Our target is a GNAT family acetyltransferase from Micrococcales.

Target sequence: MTEPSAGPALEIVLDAGSVGADDAVAAMHRAFAEYTAKGQMSGALLETAESLREEIAAGERIALVRLDGEAVAVAKHHPASDGTLYFGRLGVVPEARGRGIAAALVRALRAGAHAEGLAGLSCLVRAEEDGNIAVYERLGMRVTGRGERVSRTGATLAVVEMRDA

Starting minibinder: MSFEAKVEQLRREGYEVEVPPSPYEKILVVRLERDLSAVFKIFPDGDVSIMKFERGDQVFVEREVSPEAAEKAKRIGRRLVRLFR

Predicted starting complex, target first:
């Protein structure tokens, strides 16, 4: 499978709203589907359009990336008390990977954070996902701590905290 | 059920919960033992993160507290996930 040529319309919307919820959930399910095949459960797979709309009503924002009109990447985000924009559930659908879409989405989120007067980005990454940590480090983030996340399924996951430098 | 009602439910269950002012996030500070508390973040999707442990002005991570305190924080985290889901 080859990379698409330069020129396909890549559109990034940092706040897709409730109107984008169906597309966002479909992208989440596709992007995180591999965790089910490996016997791992991801909270992204439990998302429904209704649950996502409730989160949006509670203050969560959904970034959505479309390639030629098709939703191919997603992230959740909200301002954090430490002055950063927290983002999570960042995922790119398998067929769109390897095209710099995750990097473009992170850069757009960072620009959006600065436009709102925030100091940059923060996130929690599963401690076992060295590849994802390395990607964010290349994009200018650093590990700032370790913690745990209890998912709504009751599972406890070791995480690292990352922030823009 | 409102955020405030859920906090009050926790208090009725015997948890010592403080809710520090936070313009952007839902943060709960829950006492684990006499001098030690755990700080939780409640995400809009209902997930819960144990952000840190505190004794006065000192901040700790999980490996720096007793196994008993760490396990209690995890039990509280599971209760919070069920309540705030």

Every structure and binding outcome here is computed, not measured.

We begin with the starting binder as the reference, the best design so far, and change glutamate 62 to alanine and valine 81 to alanine. Glu62 lies against the target's like-charged Glu148, while Val81, on a helix, rests on target Val150, Ser151 and Arg152. This variant is predicted to bind about as strongly. Both alanines largely lose touch with the target, while binder Arg78 gains contact with it. Relief of repulsion may offset lost packing, and the reference stays.

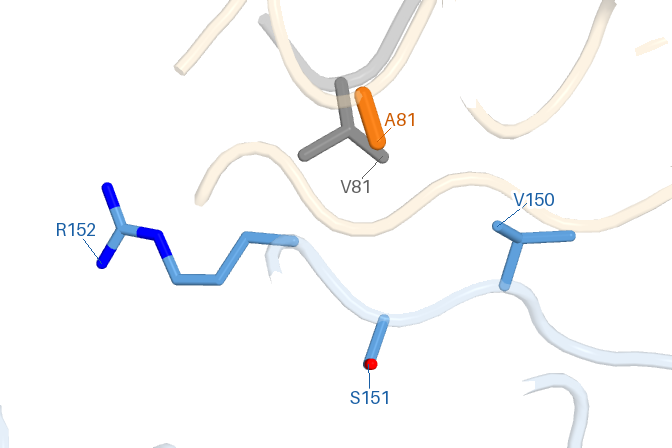
Valine 81 to alanine, with the old side chain gray, the new one orange, and target Val150, Ser151 and Arg152 blue. Throughout, dashed lines are the polar contacts of just the one model drawn; the text counts only contacts that most of the models share.

Next we change glutamate 25 to glycine. This loop glutamate touches target Ala80 and hydrogen-bonds to the backbone and side chain of Ser81. Compared with the reference, the binder shows a large loss of predicted affinity. It can no longer be placed reliably on the target, which suggests that Glu25 is an anchor.

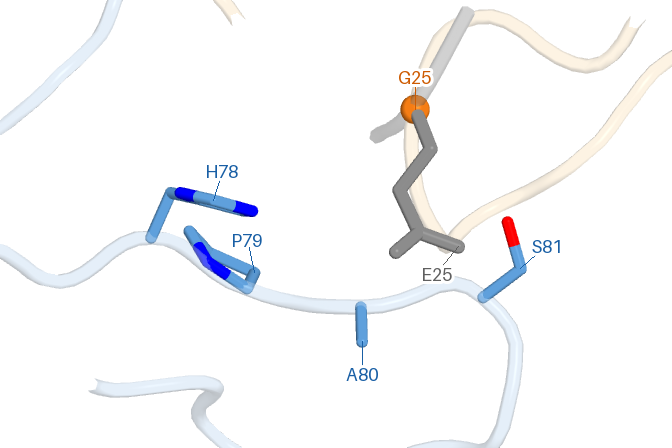
Glutamate 25 to glycine, overlaid on the reference pose, near target Ala80 and Ser81.

What about glutamate 25 to asparagine, at that same contact with target Ala80 and Ser81? Modelled recognition of the target is far poorer. Again no dependable binding arrangement emerges. A shorter, neutral amide apparently cannot stand in for glutamate, so Glu25 stays.

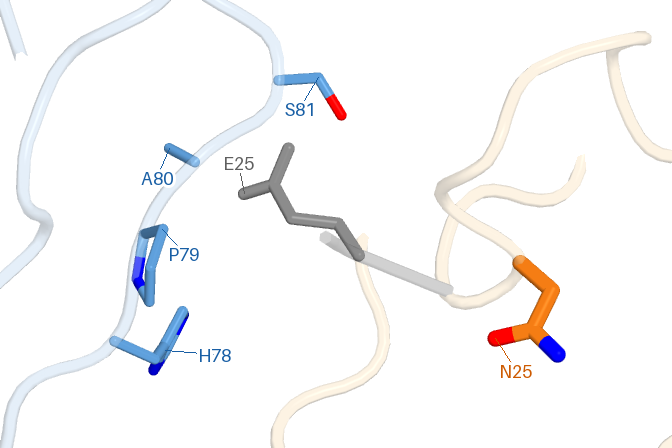
Glutamate 25 to asparagine, overlaid on the reference pose, near target Ala80 and Ser81.

In another loop we change proline 44 to phenylalanine, where the proline meets target Glu55 and Glu60. This edit gives a greatly improved predicted affinity. Phe44 keeps those neighbours and also reaches target Ala58, Gly59 and His78, so its broad ring probably covers surface that proline leaves open. This becomes the reference.

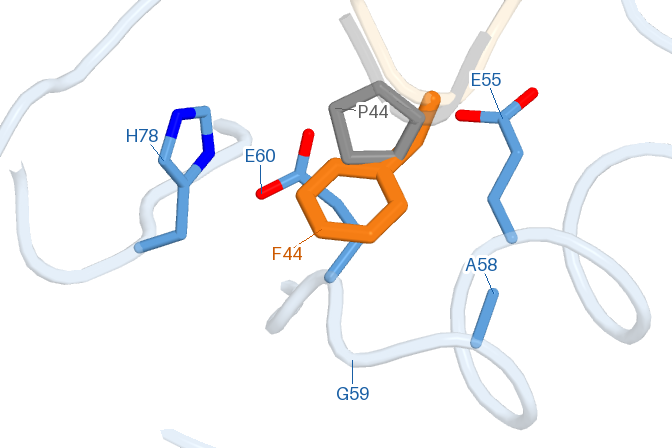
Proline 44 to phenylalanine, among target Glu55, Ala58, Gly59, Glu60 and His78.

Now take lysine 41 to arginine, at a strand position that hydrogen-bonds to target His78. Computed binding is essentially preserved. Arg41 loses that bond and only grazes target Tyr86, so the bond seems dispensable. We keep the lysine.

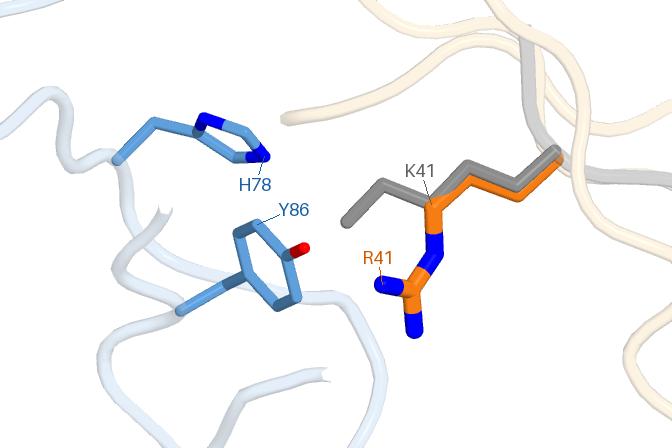
Lysine 41 to arginine, beside target His78 and Tyr86.

The next design combines phenylalanine 43 to tyrosine, valine 48 to leucine and serine 49 to alanine. Phe43 sits against target Tyr86, Leu124 and Arg149, Val48 pairs backbone to backbone with target Val150, and Ser49 makes only glancing contact. The variant is predicted to bind less strongly, and we set it aside. Tyr43 retains only Tyr86, Leu48 touches Val150 without the backbone bond, and Ala49 stays marginal. Either reduced ring packing or disturbed strand pairing could be responsible.

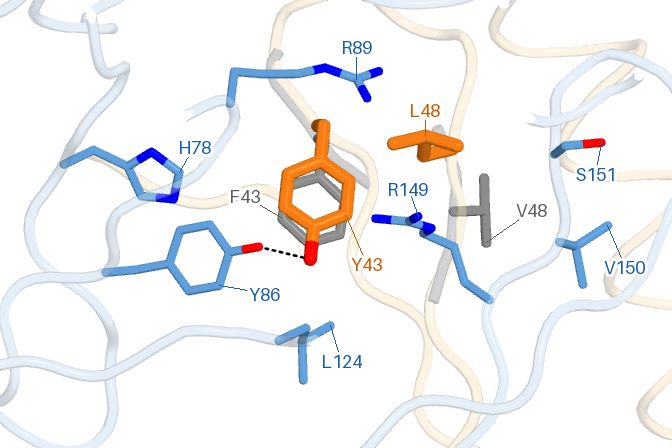
Phenylalanine 43 to tyrosine and valine 48 to leucine, near target Tyr86, Leu124, Arg149 and Val150.

We then pair glycine 46 to tryptophan with isoleucine 50 to threonine. Gly46 just brushes target Arg152, and Ile50 shares a backbone hydrogen bond with target Glu148. Against the reference, predicted affinity falls steeply. The model finds no convincing placement. Tryptophan may not fit where glycine does, or threonine may unsettle the strand, but we cannot separate the two.

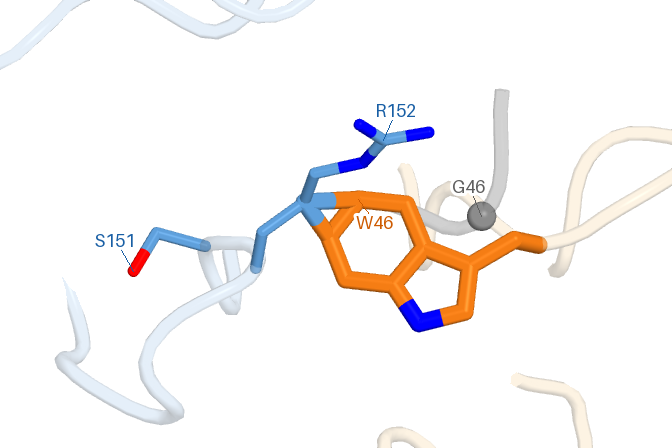
Glycine 46 to tryptophan, beside target Ser151 and Arg152.

Consider phenylalanine 44 to arginine with valine 81 to glutamate. Phe44 spans the target patch that includes Glu55, Glu60 and His78, and Val81 touches target Val150 and Arg152. Recognition is predicted to be poorer, so neither edit is kept. Arg44 gains a salt bridge to Glu60 and a hydrogen bond to the backbone of target Ala58, but loses His78. Glu81 keeps the valine's neighbours and adds target Ser151. Perhaps the new polar contacts do not repay the cost of taking charges out of water.

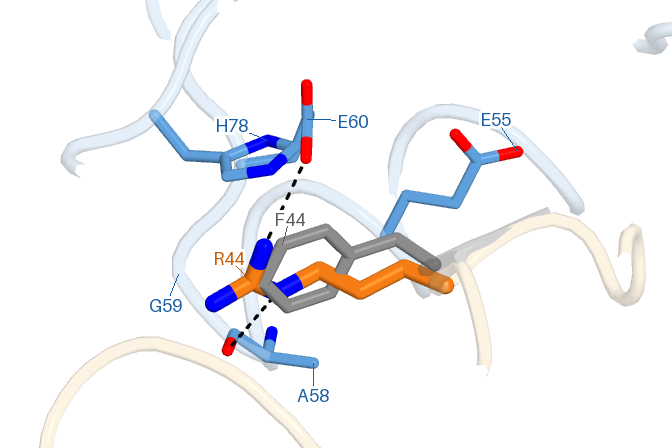
Phenylalanine 44 to arginine, near target Ala58, Glu60 and His78.

Now lysine 41 to arginine comes together with phenylalanine 43 to tyrosine. The lysine bonds to target His78, and the ring lies on target Tyr86, Leu124 and Arg149. Introduced together, these edits compromise the expected affinity, and the reference stands. Arg41 holds on to His78 this time, but Tyr43 loses Leu124. Since the arginine alone is about neutral, suspicion falls on the tyrosine, whose hydroxyl may suit this partly hydrophobic spot poorly.

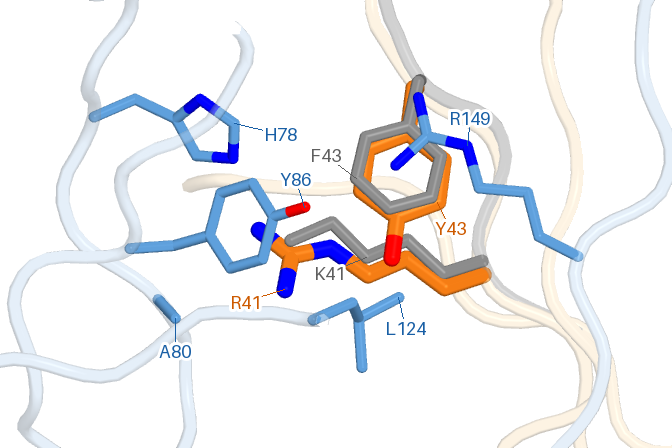
Phenylalanine 43 to tyrosine and lysine 41 to arginine, near target His78, Tyr86, Leu124 and Arg149.

Another design carries tyrosine 24 to methionine, phenylalanine 43 to tyrosine and lysine 74 to tyrosine. Tyr24 touches target Pro79, Phe43 occupies the site we just saw, and Lys74 forms a salt bridge with target Glu148. Modelled binding is diminished, and the edits are dropped. Met24 still meets Pro79, Tyr74 trades the salt bridge for a hydrogen bond and packing, and Tyr43 again misses target Leu124. That recurring loss is a plausible cause, though the missing charge may contribute.

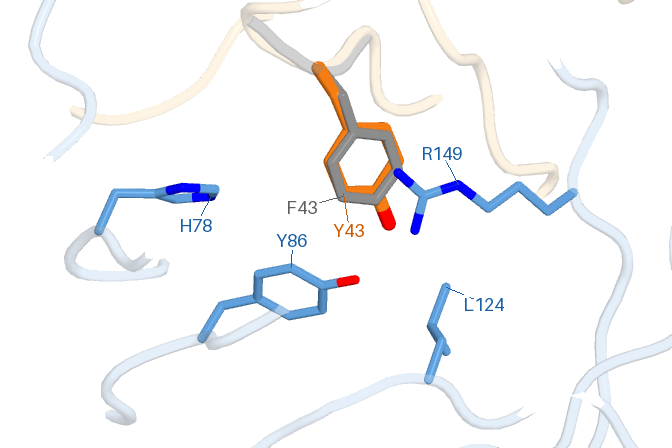
Phenylalanine 43 to tyrosine, beside target Tyr86, Leu124 and Arg149.

At the same contacts with target Pro79 and Glu148, we try tyrosine 24 to asparagine and lysine 74 to arginine. This variant is expected to bind more strongly. Asn24 still touches Pro79, while Arg74 keeps the salt bridge and also lies against Glu148. Elsewhere, binder Met51 reaches target Leu124. Arginine's broad charged group may explain the gain, although neither edit is tested alone. Both enter the reference.

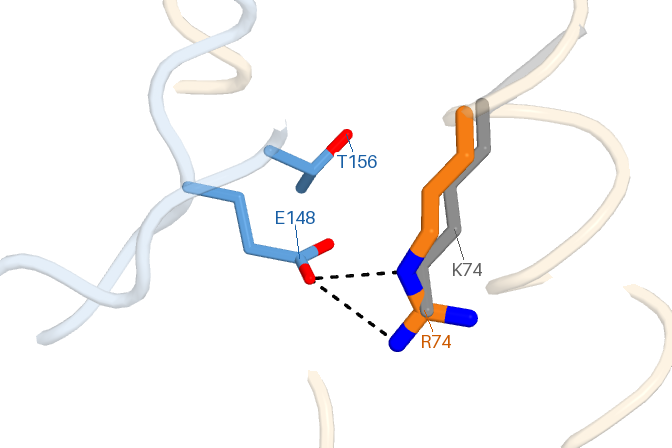
Lysine 74 to arginine, near target Glu148 and Thr156.

Next is valine 61 to glutamate, at a loop position that only skims target Arg146. Relative to the reference, the binder shows a gain in predicted affinity. Glu61 settles against Arg146 and hydrogen-bonds to its backbone. No salt bridge appears, so the benefit likely comes from that bond and the closer fit. We carry this edit forward.

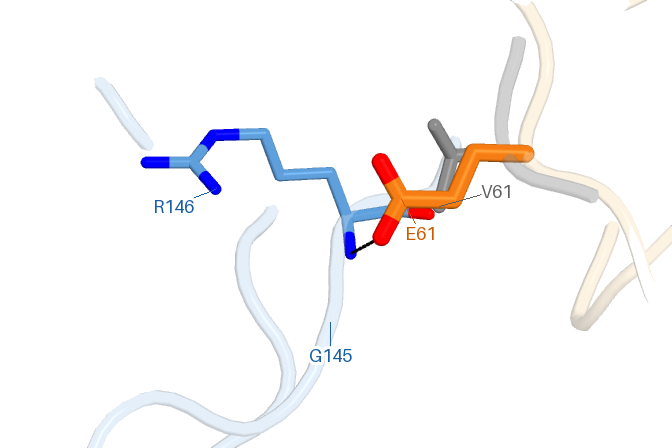
Valine 61 to glutamate, beside target Gly145 and Arg146.

We now combine glutamate 25 to aspartate, aspartate 45 to methionine and glycine 77 to leucine. Glu25 holds target Ser81, Asp45 forms salt bridges with target Lys76 and Arg89, and Gly77 scarcely reaches target Val150. Computed recognition is far poorer, leaving the reference unchanged. Asp25 keeps the Ser81 bonds and Leu77 leans on Val150, but Met45 gives up its salt bridges and moves to target Leu46 and Glu47. Binder Phe44 and Asp47 also lose contacts. Removing the charge at position 45 is the likeliest cause, though it is not isolated.

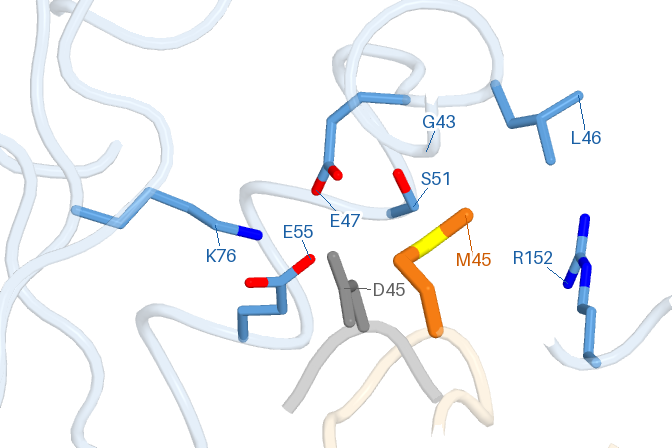
Aspartate 45 to methionine, near target Leu46, Glu47, Lys76 and Arg152.

How about valine 81 to isoleucine, where the valine rests on target Val150, Ser151 and Arg152? This edit leaves predicted affinity about the same. Ile81 touches the same residues, so the extra carbon seems to add little, and we keep valine.

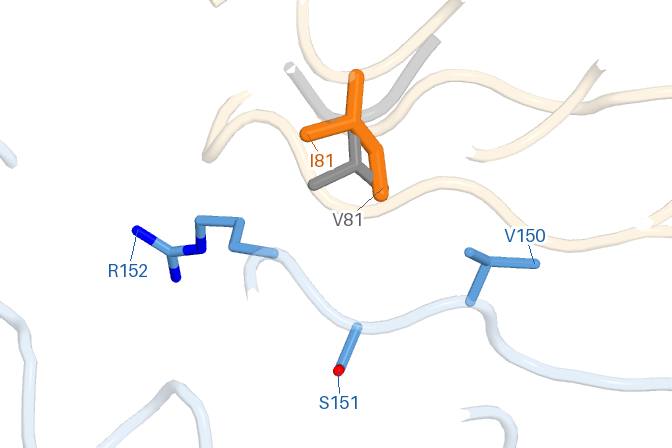
Valine 81 to isoleucine, against target Val150, Ser151 and Arg152.

Then comes serine 49 to arginine, at a strand position in faint contact with target Leu124, Glu148 and Arg149. Expected binding is roughly preserved. Arg49 lies on Leu124 and forms a salt bridge with target Glu161, so the contacts do not explain the lack of gain. Serine stays.

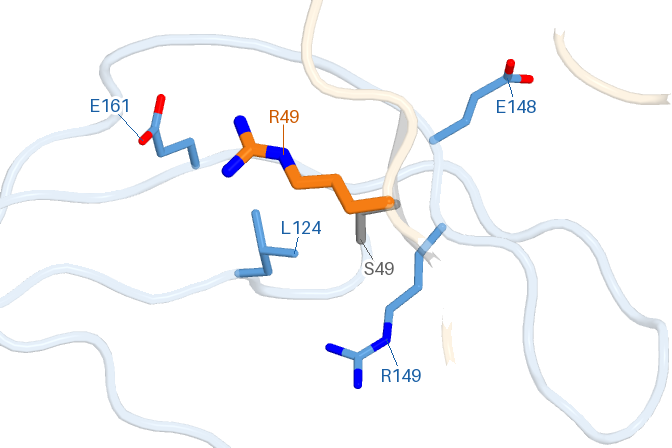
Serine 49 to arginine, near target Leu124, Glu148, Arg149 and Glu161.

We turn to asparagine 24 to tyrosine, isoleucine 27 to glutamine and glutamate 62 to isoleucine. Asn24 touches target Pro79, Ile27 has no lasting target contact, and Glu62 sits against the target's negative Glu148. This variant is predicted to bind much more strongly, and it becomes the reference. Tyr24 keeps Pro79, Gln27 hydrogen-bonds to target Ser81, and Ile62 meets Glu148 without a competing charge. Binder Met51 also spreads onto target Arg146 and Gly147. The added bond and the relief of repulsion may both help, but no single edit can take the credit.

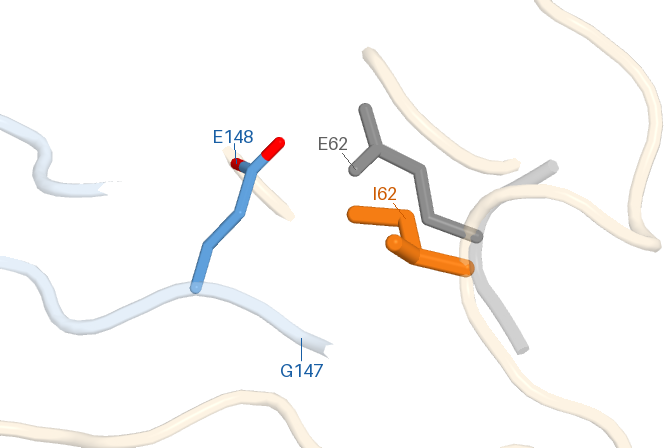
Glutamate 62 to isoleucine, beside target Gly147 and Glu148.

That design is the best overall, with a confidently modelled interface and far stronger predicted binding than the start. It differs from the start at Gln27, Phe44, Glu61, Ile62 and Arg74.

Final sequence: MSFEAKVEQLRREGYEVEVPPSPYEKQLVVRLERDLSAVFKIFFDGDVSIMKFERGDQVFEIREVSPEAAEKARRIGRRLVRLFR

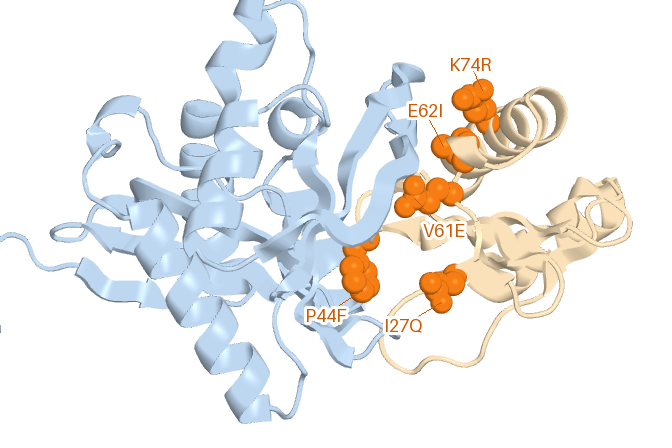
The final complex, with the target pale blue, the binder pale orange, and side chains that differ from the start as orange spheres.

So what does this target want? The predictions favor a binder strand whose Val48 and Ile50 pair with the backbone of target Val150 and Glu148. Beside it, they favor aspartates at binder positions 45 and 47, facing the target's Lys76, Arg89 and Arg149. Phenylalanine suits both binder position 43, against target Tyr86 and Leu124, and position 44, which gives the clearest predicted gain from a single edit. Target Ser81 is best served by binder Glu25, possibly helped by Gln27, and the backbone of target Arg146 by binder Glu61. Around target Glu148, the favored binder offers a positive Arg74 and a nonpolar Ile62, though both come from combined edits.

Binder positions 24, 41, 49 and 81 appear more tolerant. The predictions argue against glycine or asparagine at 25 and, in every combination tried, tyrosine at 43. More tentatively, they disfavor arginine at 44, losing the charge at 45, and crowding or disturbing the paired strand.